# Binding the helical face of Mucispirillum dephospho-CoA kinase

The binder covered a mostly helical surface of dephospho-CoA kinase from Mucispirillum, where exposed hydrophobic side chains lay among charged ones. The starting design was a three-helix minibinder of 72 residues.

Target sequence: MRNIGMTGGISSGKNQVAEIFNQLGFYTIDSDVSCRKVMEKGEPAYEKIVSFFGKDILDENGSILRKKLGEIVFSNKEKLKKLESIVHPAIMQYEKKERSKIYGKNDKAVVVTHAALIIENGSCNQYDALIVVTCSYDIQIARVMQRDNISEEKAKNIISHQMPNVERLKYADFIIDNSSNLDDLYKEVKRIHNLITQINYGEKHN

Starting binder: SNEELRKDFKLALKQIRIIFGEDTDDPSLKKIRNDMLDLLASYMKKADEYEEDEDEVMEKLFEEFEEILKKN

Binder helix 1 lay against the target's Phe74, Leu80, Glu84 and Val87, while helix 2 reached Asp148 through His161 and helix 3 covered the area around Lys77. All structures here were computed, and the binding outcomes were judged from those models without measurement. Each mutant was built on the running best and compared with it.

## L13M

Binder Leu13, in helix 1, rested against target His161. Changing it to methionine left predicted binding about the same, so leucine stayed. Met13 only grazed the histidine, which suggests that close packing here contributed little.

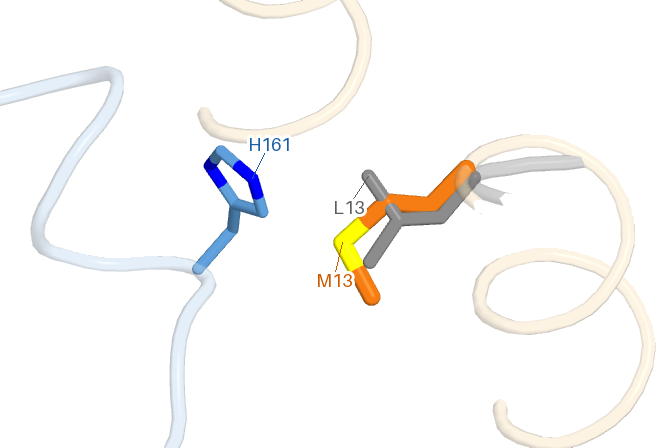
L13M beside target His161, with the old side chain gray, the new one orange and target residues blue. Dashes in these pictures mark polar contacts in a single prediction; some don't hold up in repeat predictions, and the text doesn't count them.

## L37A

In helix 2, binder Leu37 touched target Ile158 and His161. Trimming it to alanine had a neutral predicted effect and was not carried forward. Ala37 made no consistent contact with the target, but binder Lys45 now reached His161 and may have partly compensated.

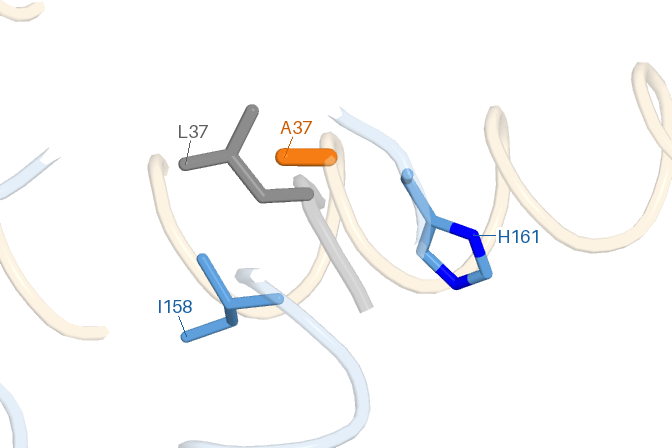
L37A with target Ile158 and His161.

## I19V

Binder Ile19, in helix 1, sat among target Arg66, Leu69, Gly70, Val73, Phe74 and Leu83. The valine mutant was a better predicted binder and became the running best.

Val19 kept Leu69 and Phe74 and made a backbone hydrogen bond to Arg66. Binder Phe20 also gained contact with Phe74, and binder Ser42 hydrogen bonded to target Asn157. Valine is isoleucine minus one carbon, so it probably eased a tight fit while preserving the branched, nonpolar character this site suits.

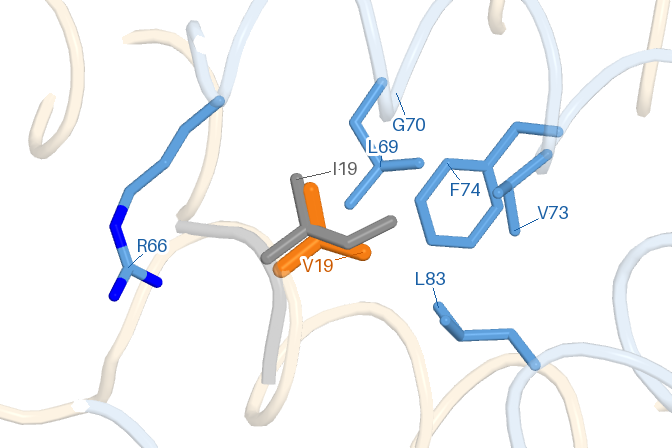
I19V among target Arg66, Leu69, Gly70, Val73, Phe74 and Leu83.

## I16N

Also in helix 1, binder Ile16 leaned on the ring of target Phe74. Asparagine here gave a far poorer predicted binder, and isoleucine was retained. Asn16 hardly reached the ring, and helix 2 lost contacts with target Asn157 and Ile158. A polar amide was probably a poor cover for an aromatic surface.

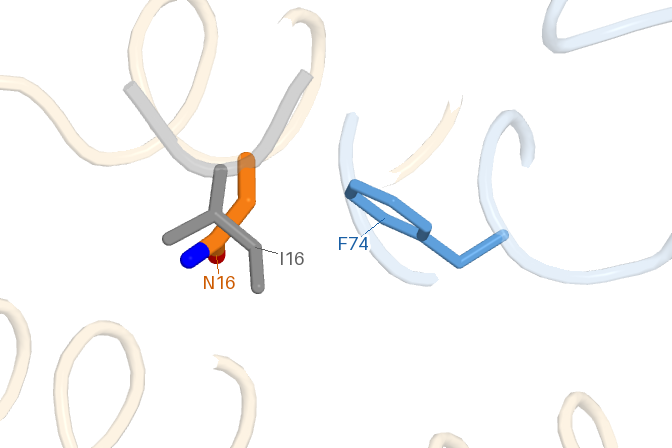
I16N next to target Phe74.

## V19E

Binder Val19 touched target Leu69 and Phe74, with its backbone bonded to Arg66. The predicted effect of glutamate was strongly negative, so valine remained. The mutant could not be placed reliably on the target, leaving no new contacts to interpret. The likely problem was the cost of burying a charge among hydrophobic side chains.

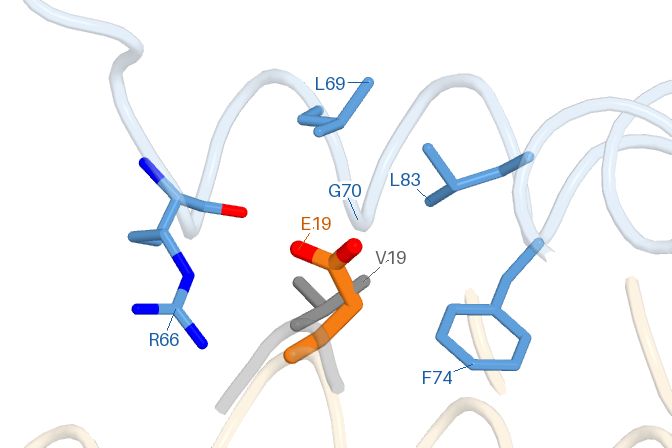
V19E with target Arg66, Leu69, Gly70, Phe74 and Leu83.

## I18R

Binder Ile18, in helix 1, contacted target Cys35 and Val87 and made a backbone hydrogen bond to Arg66. With arginine, the design was a poorer predicted binder and was set aside.

Arg18 kept those contacts and added a salt bridge to target Glu84 and a hydrogen bond to His88, so the local contacts do not explain the result. Binder Asp38 and Ser42 did lose hydrogen bonds to target Asn157, perhaps because the bulkier residue shifted the binder.

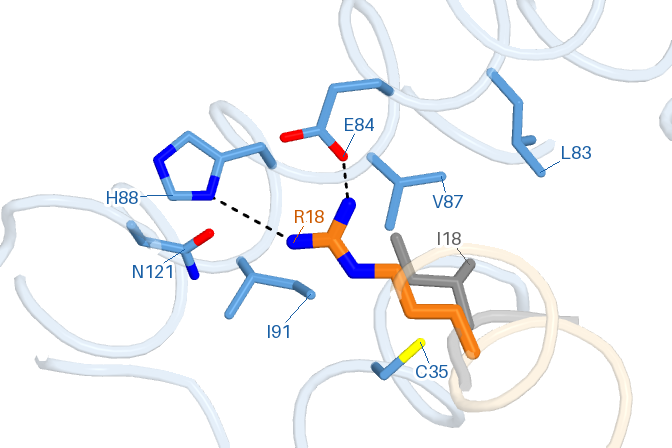
I18R near target Cys35, Glu84, Val87 and His88.

## E22A

Binder Glu22, in the loop after helix 1, only brushed target Ile10, Asp32 and Arg147. Alanine made for a much poorer predicted binder and was dropped.

Ala22 kept just a faint contact with Asp32. Binder Lys30 lost its hydrogen bond to the target's Arg147 backbone, and binder Arg33 lost its salt bridge to Asp148. The glutamate may have helped position this region through attraction to nearby positive charges.

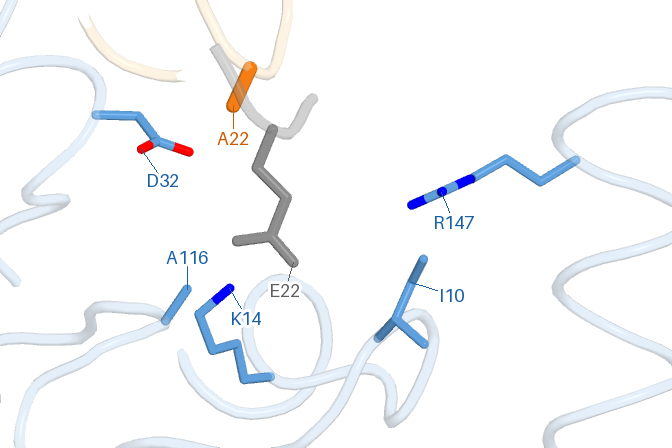
E22A with target Ile10, Lys14, Asp32, Ala116 and Arg147.

## E63K

Binder Glu63, in helix 3, had no lasting contact with the target. Reversing its charge made no appreciable difference to predicted binding, and the running best stood. Lys63 stayed clear of the target too, which probably explains the tolerance.

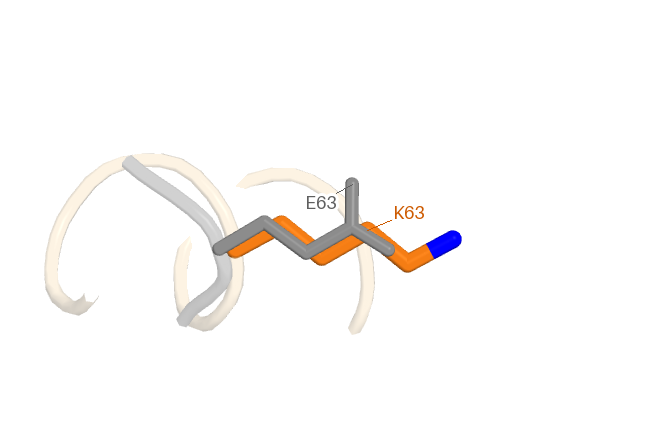
E63K, with no target residue close enough to be drawn.

## I18L

This substitution swapped binder Ile18, the partner of target Cys35 and Val87, for its isomer leucine. The predicted effect was negative and large, so isoleucine stayed.

Leu18 touched Glu84 and Val87 but lost Cys35. Along the same helix, binder Leu11 lost target Leu80 and Lys81, and binder Asp8 lost its salt bridge to Lys77. Moving the side-chain branch apparently disturbed how helix 1 sat. Arginine, which kept Cys35, had cost less, so shape may matter here beyond hydrophobicity alone.

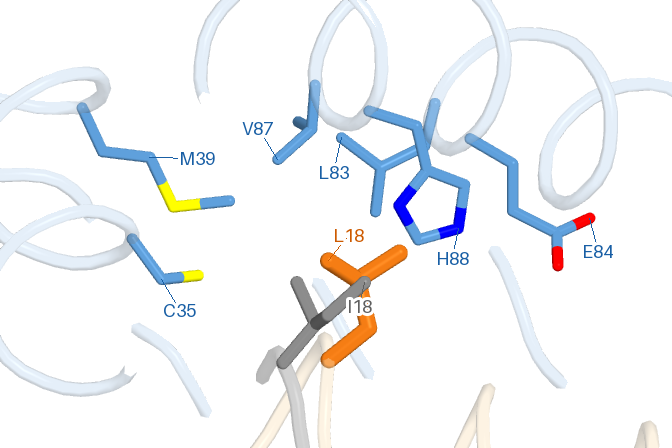
I18L near target Cys35, Glu84 and Val87.

## F20V

At the end of helix 1, binder Phe20 lay against target Phe74. The valine mutant was a far poorer predicted binder and was discarded. Val20 lost Phe74 and merely skimmed Arg66, while binder Lys14 lost its salt bridge to target Glu84. Valine was probably too short to replace the contact between the rings.

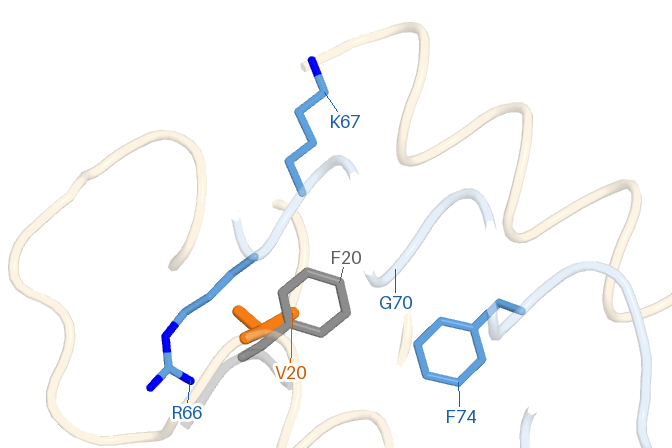
F20V with target Arg66, Lys67, Gly70 and Phe74.

## G21P

Binder Gly21 began the loop after helix 1 and had no regular target partner. Proline had a negative predicted effect, so glycine was kept.

Pro21 touched target Arg66, but the backbone hydrogen bond from binder Val19 to that residue disappeared, as did the bond between binder Asn34 and target Asp148. Glycine can adopt backbone angles that proline cannot, and the turn may have depended on them.

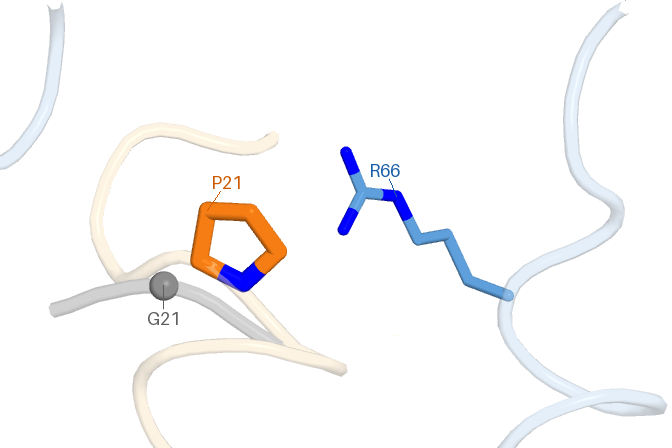
G21P beside target Arg66.

## E22Q

Binder Glu22, lightly touching target Ile10, Asp32 and Arg147, was changed to glutamine, which is similar in size but neutral. The result was a poorer predicted binder, and glutamate remained.

Gln22 made the same light contacts, so these do not account for the drop. Since alanine had cost more, a reasonable inference is that both the charge and the long polar side chain contributed.

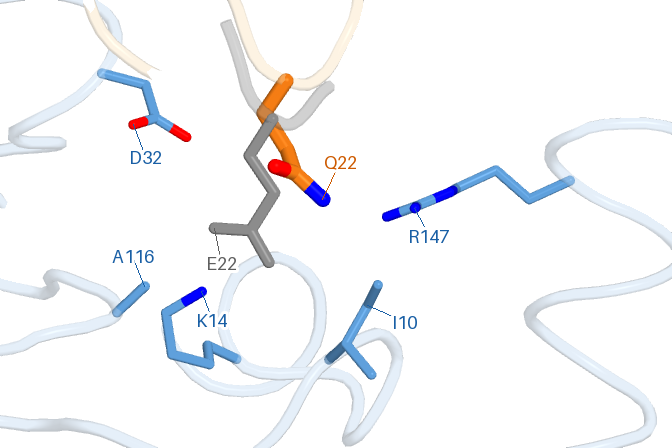
E22Q with target Ile10, Lys14, Asp32, Ala116 and Arg147.

## A41M

In the running best, binder Ala41 of helix 2 sat against target Asn157 and His161. For methionine the predicted effect was negative, and the substitution was not kept.

Met41 held His161 but lost Asn157. Further back along the helix, binder Lys30 and Arg33 lost their links to target Arg147 and Asp148. The larger side chain may have levered helix 2 out of position.

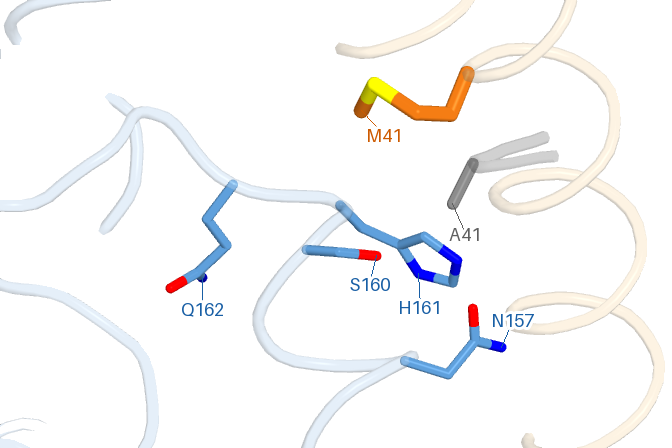
A41M with target Asn157, Ser160, His161 and Gln162.

## R17Y

Binder Arg17, in helix 1, touched Leu117 in a target loop. Tyrosine produced a better predicted binder, which took over as the running best.

Tyr17 lay against both Ala116 and Leu117 and hydrogen bonded to target His161. Binder Leu13 also reached Leu117, and binder Glu22 formed a salt bridge with target Lys14. Tyrosine probably suited the site because its ring could cover the nonpolar loop while its hydroxyl could pair with the histidine.

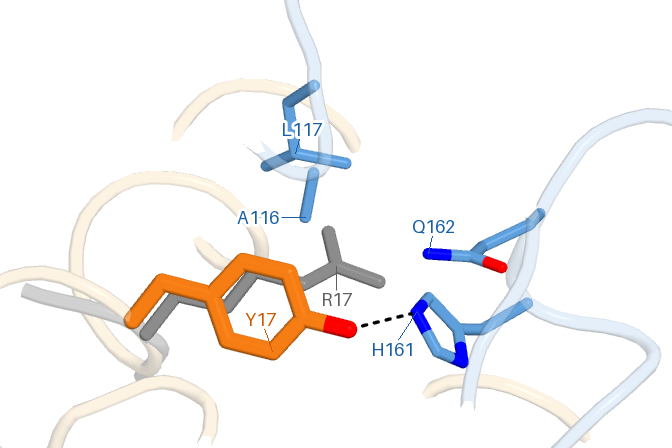
R17Y with target Ala116, Leu117, His161 and Gln162.

## S42I

Binder Ser42, in helix 2, hydrogen bonded to target Asn157. The isoleucine mutant was about equal as a predicted binder, so serine stayed. Ile42 could not make that bond and only grazed Asn157. The bond was probably dispensable, perhaps because binder Asp38 and Lys45 also engaged that residue.

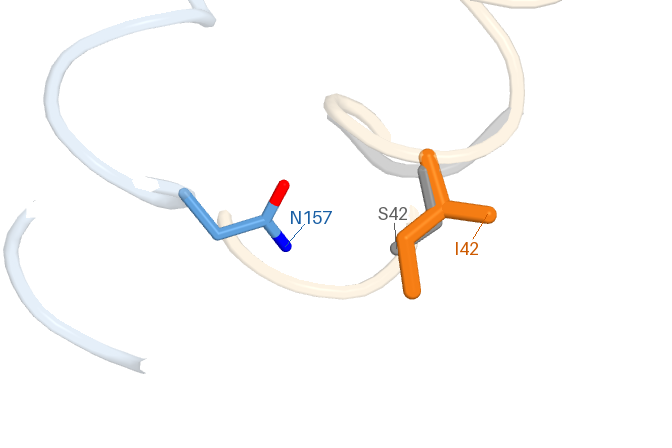
S42I beside target Asn157.

## What this target wants from a binder

The overall best design was R17Y/I19V, a far better predicted binder than the start, with a confidently modelled interface.

Final binder: SNEELRKDFKLALKQIYIVFGEDTDDPSLKKIRNDMLDLLASYMKKADEYEEDEDEVMEKLFEEFEEILKKN

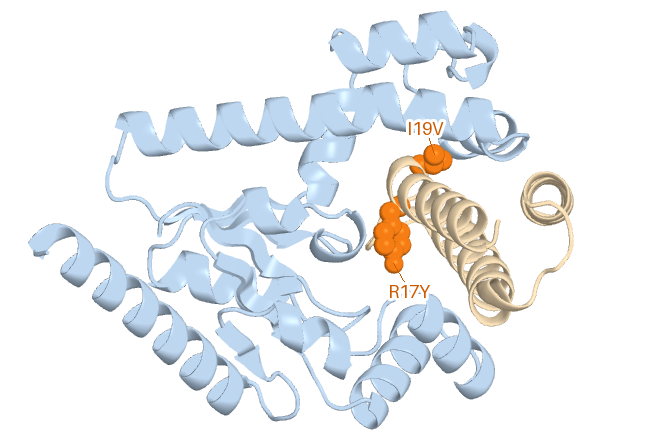
The final complex, with the target pale blue, the binder pale orange and the side chains that differ from the start as orange spheres.

The predictions favored a closely fitted, largely hydrophobic end to binder helix 1. That meant Ile16, Val19 and Phe20 around target Phe74, Ile18 against Cys35 and Val87, and Tyr17 spanning Ala116, Leu117 and His161. They also favored a flexible Gly21, a negatively charged Glu22 near target Lys14, and a small Ala41 facing Asn157. Binder positions 13, 37, 42 and 63 tolerated the substitutions tried.

The models argued against polar or charged residues at binder positions 16 and 19, leucine or arginine at 18, a short side chain at 20, proline at 21, loss of charge at 22 and extra bulk at 41. Fit appeared to matter more than added contacts: Val19 touched less of the target than isoleucine and improved predicted binding, whereas Arg18 touched more and weakened it.